The target was the tRNA-binding arm domain-containing protein of valyl-tRNA synthetase from Phocaeicola vulgatus, possibly just one domain of it. The site was a mostly helical surface of hydrophobic and charged residues, plus loops near both chain ends.

Target sequence: MTGYINRQNENLLDNIIDRIEYFKGFISKIEEKLKNDSFINKAPESIIKREKQKLEDSKSQLLLLQEKMRTITNE

Starting design, a 74-residue minibinder with two helices: EEVSEEIISLIKWIIQLIVILIKIIRSARSKSSDSGSGSDASSRFRRIIRRLIKTIRDAAERIERLLRKKERKR

Here is the predicted structure of the unmutated complex.
Amino acid sequence: MTGYINRQNENLLDNIIDRIEYFKGFISKIEEKLKNDSFINKAPESIIKREKQKLEDSKSQLLLLQEKMRTITNE
Amino acid sequence: EEVSEEIISLIKWIIQLIVILIKIIRSARSKSSDSGSGSDASSRFRRIIRRLIKTIRDAAERIERLLRKKERKR
Repeated sequence: MTGYINRQNENLLDNIIDRIEYFKGFISKIEEKLKNDSFINKAPESIIKREKQKLEDSKSQLLLLQEKMRTITNE
Repeated sequence: EEVSEEIISLIKWIIQLIVILIKIIRSARSKSSDSGSGSDASSRFRRIIRRLIKTIRDAAERIERLLRKKERKR
């Protein structure tokens, strides 16, 4: 066991950063869609609810990933 | 406002990344120049540091775009 940046921790950190960036982009796209008046006024209510559920799920995933990243770097 | 909330979230993310970057740089410096382990460990530190800097830069660019959008809506 050497320092805290070994091959295994390096791969884990990369994966978490990739996933965080993915979910931040995904959340941004959903929020953009939900702010679009044309989408909100034209889309069926069931579609709008599904988008809101995706948003909440993605925000939950983002929080878990950020917590995991904090844990990895604490030693 | 949602724009302000996103900016605050991005600032918190950047602060977390900076803390991690500092820890990694300190870890790389305490190992200093390795005479026995080869260049592989040094290469990993450089790559991770570069990755973190890029991620911070991307988040800062996002904040800048959001600030420009907020300024237009005032």

All structures and binding effects here were computed, and none was measured in the lab. In each round, a script mutated the parent, meaning the best design so far. Mutated residues are always the binder's, and the partners they contact are the target's.

Round 1 tried Q16→D, I20→Q and F45→W. Q16 had hydrogen-bonded to the target's Q66 backbone, I20 had rested on M69 and T73, and F45 on I5. Per the predictions, the trio compromised binding. The variant could not be placed reliably on the target, so the cause stayed open.

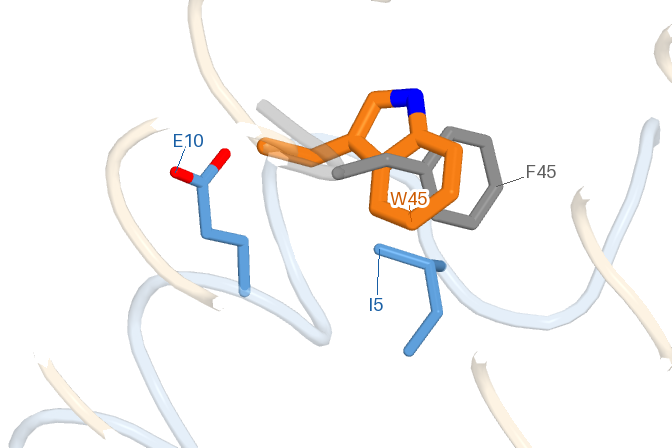
F45→W overlaid on the parent's pose, with the old side chain gray, the new one orange and target I5 and E10 blue. Only one of the repeated predictions is pictured each time, with dashes for its possible hydrogen bonds; some don't hold up in repeat predictions, and the text doesn't count them.

Round 2 combined I20→A, K23→E and F45→M. Besides the same packing sites, this involved K23's hydrogen bonds to N74 and the T73 backbone. The bottom line was poorer predicted binding. No dependable complex emerged, though alanine may have been too small to reach T73.

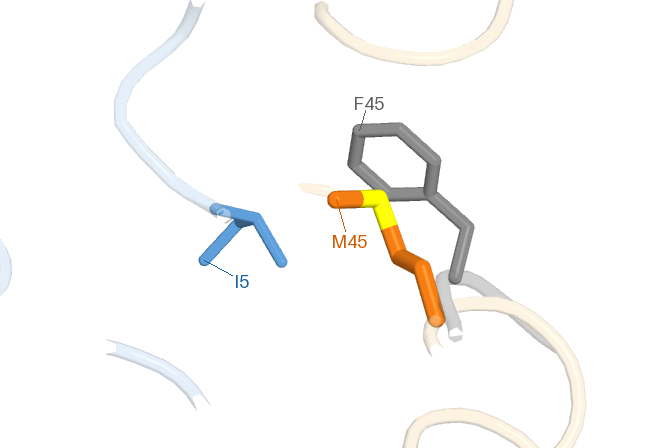
F45→M overlaid on the parent's pose, beside target I5.

Round 3 made W13→E, K23→H and K31→H. W13 had lain against target I20, K24 and M69, K23 had bonded to T73 and N74, and K31 had grazed T2. Modelled affinity stayed about as it was, and the parent was kept. The binder shifted, with E13 forming a salt bridge to K24 and a hydrogen bond to Q66, and H23 leaning on T73. New polar contacts may have offset the lost aromatic packing.

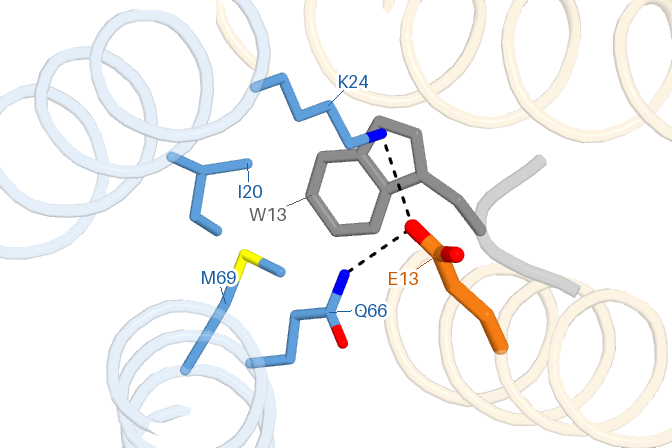
W13→E with target I20, K24, Q66 and M69.

Round 4 tested R44→E, R51→I and D58→E. R44 had paired with E10 near R7, R51 had bridged D14, D18 and E21 while covering I17, and D58 had sat near the like-charged E21. The set was predicted to weaken binding. Its placement was uncertain, but removing arginine from that acidic cluster was a plausible cost.

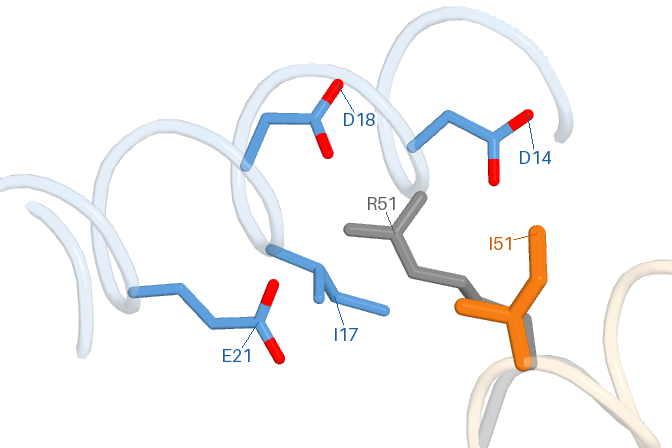
R51→I overlaid on the parent's pose, with target D14, I17, D18 and E21.

Round 5 brought E6→D, L10→F and I24→V. E6 had been near E31, L10 had brushed K24, and I24 had packed against I5. Computed affinity came out behind the parent's, with no trustworthy structure to explain why.

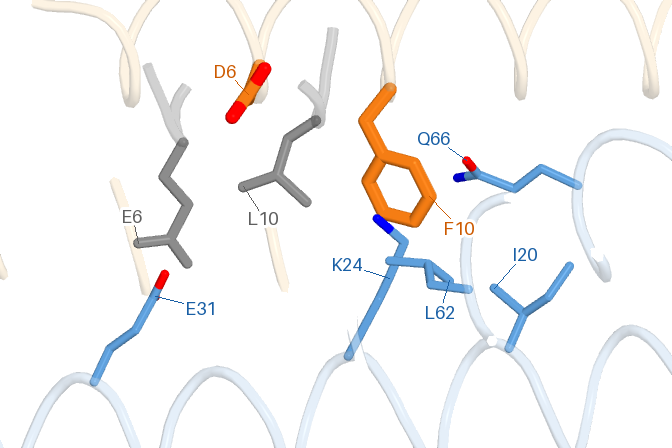
L10→F and E6→D overlaid on the parent's pose, near target I20, K24, E31 and Q66.

Round 6 tried L17→N, K31→A and D40→P. L17 and K31 had lightly touched M69 and T2, respectively, and D40 had no lasting partner. In the model, these appeared to hurt binding. The pose was unresolved, though both asparagine and proline can destabilize helices.

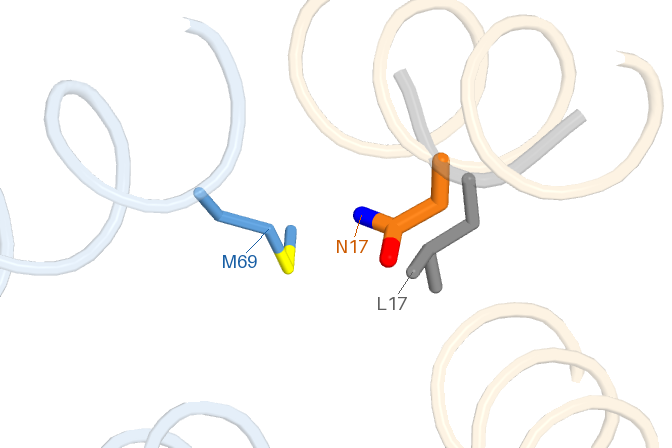
L17→N beside target M69.

Round 7 combined I20→T, T55→L and K70→Y. I20 had covered M69 and T73, T55 had hydrogen-bonded to E21, and K70 had no regular contact. The upshot was greatly improved predicted binding, and this became the parent. T20 stayed on T73, L55 settled against I17, and Y70 remained free. As the binder shifted, its D58 left E21 to pair with K24, and its F45 moved from I5 to E10. Hydrophobic packing and better charge pairing probably helped, though no mutation was isolated.

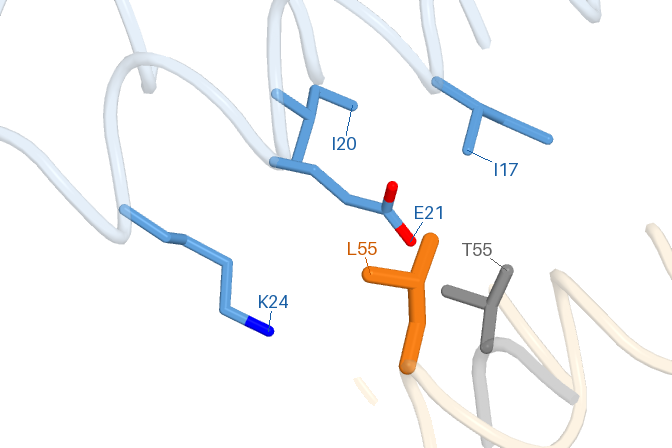
T55→L with target I17, I20, E21 and K24.

Round 8 made I24→L, S39→E and R44→S. I24 had touched I5 and L13, S39 nothing consistently, and R44 both E10 and R7. Predicted affinity was essentially unchanged, so the parent stayed. L24 kept both partners, E39 found none, and S44 only skimmed E10. Relief from repulsion by R7 may have balanced the lost salt bridge.

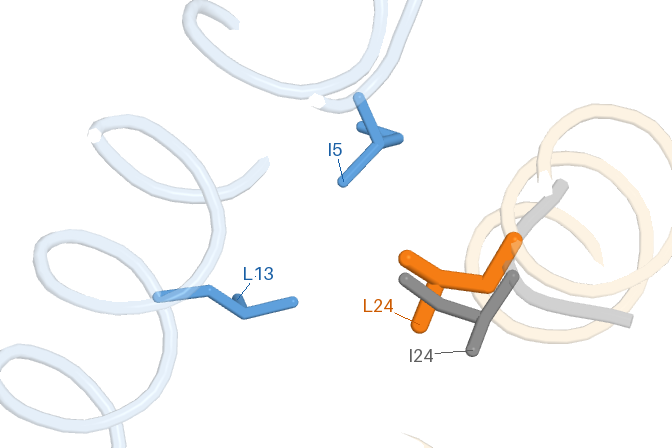
I24→L with target I5 and L13.

Round 9 tested K23→R, R26→L and L55→I. K23 had bonded to T73 and N74, R26 had grazed G3, and L55 had rested on I17. Binding was predicted to weaken sharply. R23 and I55 kept those partners and L26 had none, while binder D58 lost its bridge to K24. Beta-branched isoleucine might have disturbed the fit, but the contacts hardly explained so large a drop.

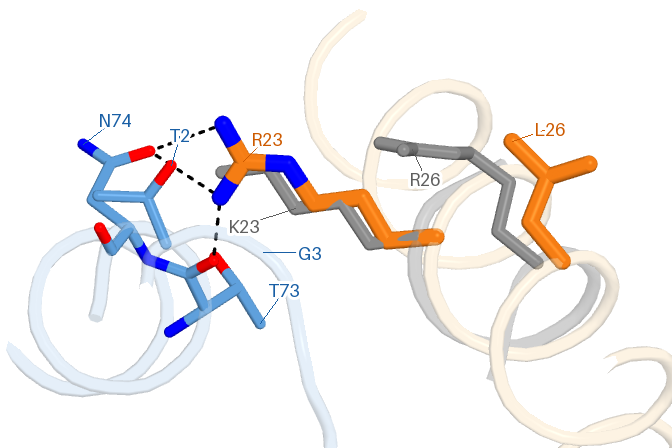
K23→R and R26→L with target T2, G3, T73 and N74.

Round 10 brought R26→N, R51→H and K54→H. R51 had engaged D14, I17, D18 and E21, whereas R26 had scarcely reached G3, and K54 scarcely E21. Modelled affinity fell far behind the parent's. There was no reliable pose, but histidine, shorter and mostly neutral, probably could not replace R51's salt bridges.

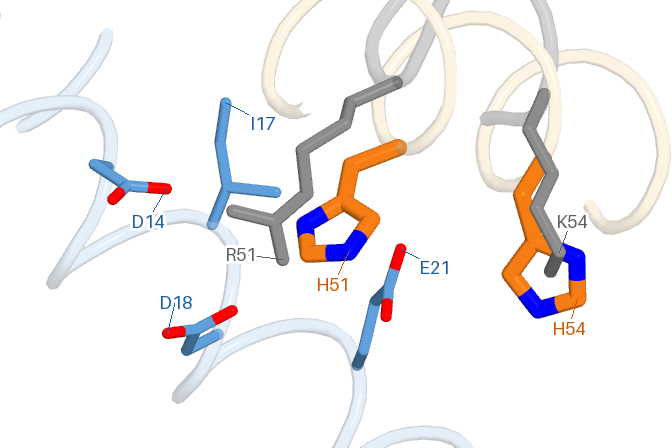
R51→H and K54→H with target D14, I17, D18 and E21.

Round 11 tried R26→E, F45→M and K54→F. F45 had leaned on E10, with R26 and K54 at the fringes of G3 and E21. By the calculations, binding suffered. M45 still met E10, F54 still brushed E21, and E26 had no steady partner. Losing positive charge near an acidic surface was one possible reason.

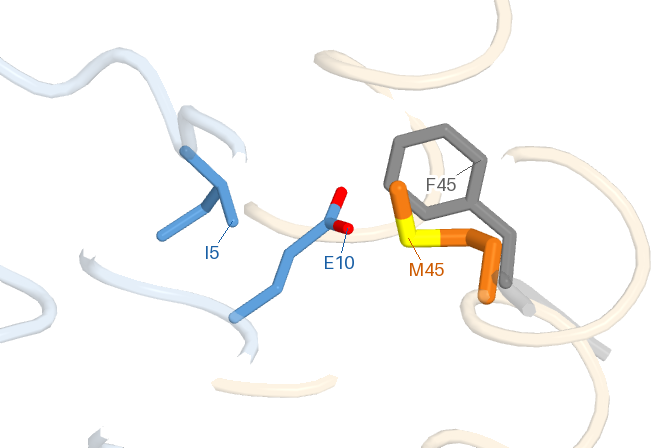
F45→M with target I5 and E10.

Round 12 combined V19→L, I48→L and D58→E. V19 had no persistent contact, I48 had touched E10, and D58 had paired with K24. The net result was improved predicted binding, and all three were carried forward. L48 reached E10, L13 and D14, E58 kept the bridge, and L19 stayed free. Binder K23 and R26 picked up Y4, and L17 gained M69. Leucine's shape may have suited position 48 better, though its share was not isolated.

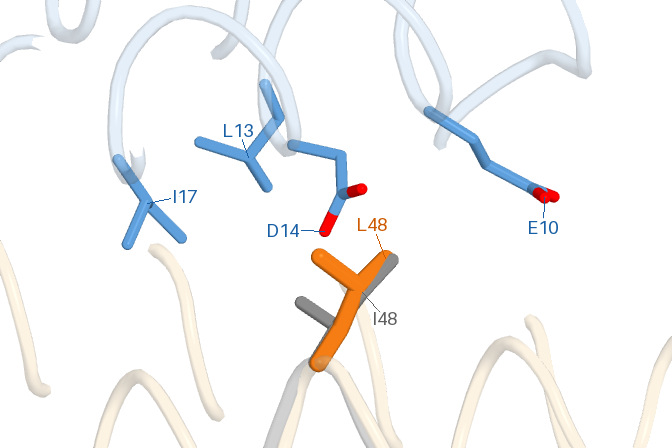
I48→L with target E10, L13, D14 and I17.

Round 13 made D40→A, L48→A and R62→E. D40 had been unengaged, L48 had spanned E10, L13 and D14, and R62 had paired with E31. These greatly weakened computed affinity. None of the new side chains held a contact, and binder R26 and S30 lost Y4. A gap at position 48 likely contributed.

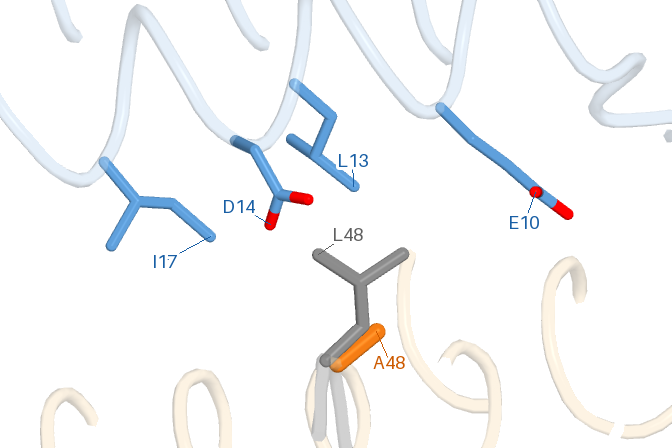
L48→A with target E10, L13, D14 and I17.

Round 14 tested R26→Q, L48→M and L55→Y. The old residues had packed against Y4, the patch around L13, and I17, respectively. Much weaker binding was predicted. With no credible pose, crowding by the bulky tyrosine was only a guess.

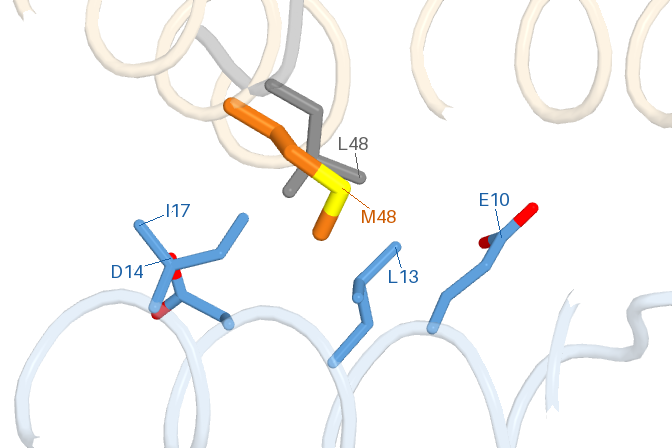
L48→M with target E10, L13, D14 and I17.

Round 15 brought K23→R, R51→S, K54→P and E58→D. K23 had contacted G3, Y4, I5 and T73, R51 the acidic cluster, K54 E21, and E58 K24. Expected affinity trailed the parent's badly. The complex was ill-defined, with lost salt bridges and a proline inside the helix as likely contributors.

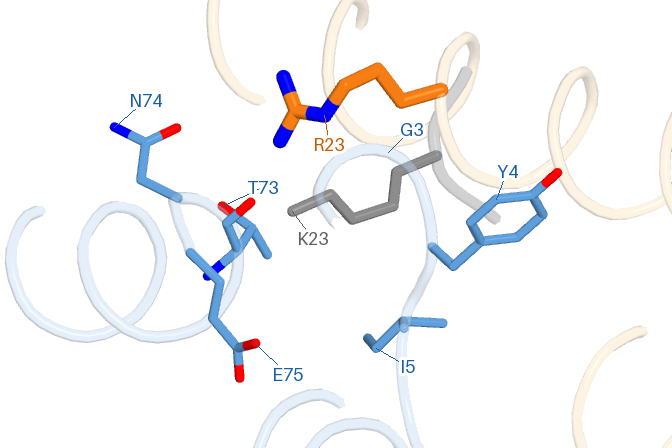
K23→R overlaid on the parent's pose, with target G3, Y4, I5 and T73.

Round 16 tried S27→I, R47→H and L52→V. S27 had hydrogen-bonded to the I5 backbone, R47 had bridged to D14, and L52 had rested on I17. Per the model, binding was severely compromised. I27 merely packed against I5, H47 hydrogen-bonded to D14, and V52 hardly reached I17. Binder K23 and I24 also lost loop contacts, so several losses probably added up.

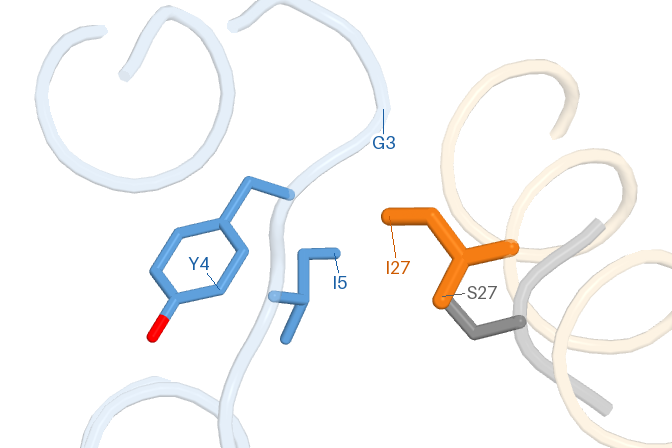
S27→I with target G3, Y4 and I5.

Round 17 combined Q16→T, R26→N, K31→L and R62→D. Q16 had contacted R70 and the Q66 backbone, R26 had touched Y4, K31 had no stable partner, and R62 had paired with E31. The bottom line was better predicted binding, and all four were kept. T16 packed against M69 and R70, N26 retained Y4, L31 stayed free, and D62 joined E58 in pairing with K24. Binder T20 now touched L13 and hydrogen-bonded to T73, while L48 kept only L13. The added packing and charge pairing may both have helped.

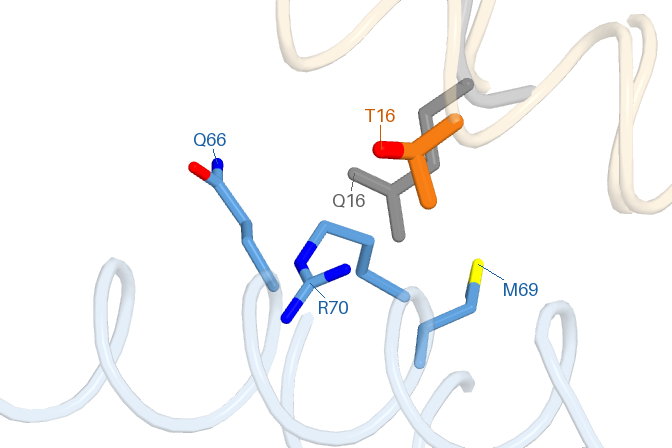
Q16→T with target Q66, M69 and R70.

That variant was the best overall, with a confidently modelled interface and far better predicted binding than the start. It carried the mutations of rounds 7, 12 and 17.

Final sequence: EEVSEEIISLIKWIITLILTLIKIINSARSLSSDSGSGSDASSRFRRLIRRLIKLIREAAEDIERLLRKYERKR

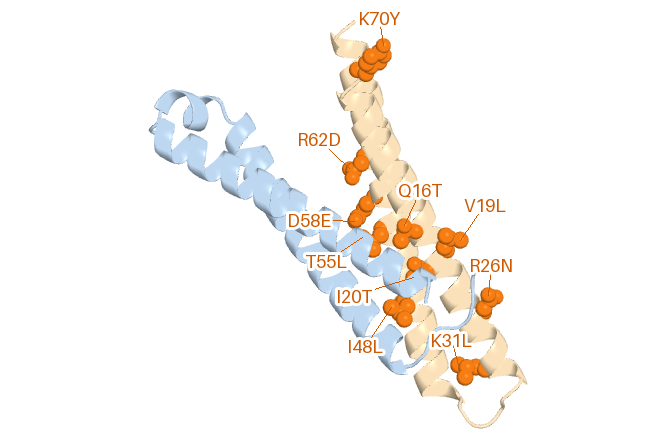
The final complex, with the target pale blue, the binder pale orange and side chains that differ from the start as orange spheres.

Overall, the predictions favored a hydrophobic center bordered by matched charges. On the binder's second helix, that meant leucines at 48, 52 and 55 against target L13, I17 and M69. Basic R47, R51 and K54 faced the target's D14, D18 and E21, and acids at 58 and 62 faced its K24.

On the first helix, they favored W13, T16 and L17 around target M69, threonine at 20 beside T73, and isoleucine or leucine at 24 against I5 and L13. Lysine at 23 reached both ends of the target chain, and a small polar S27 bonded to the I5 backbone. Positions 13, 23 and 44 tolerated some change.

Predicted binding fell in variants that replaced R51, changed the size or branching of the three second-helix leucines, or put proline in a helix. Those were the changes to avoid, with the caveat that each was tested alongside other mutations.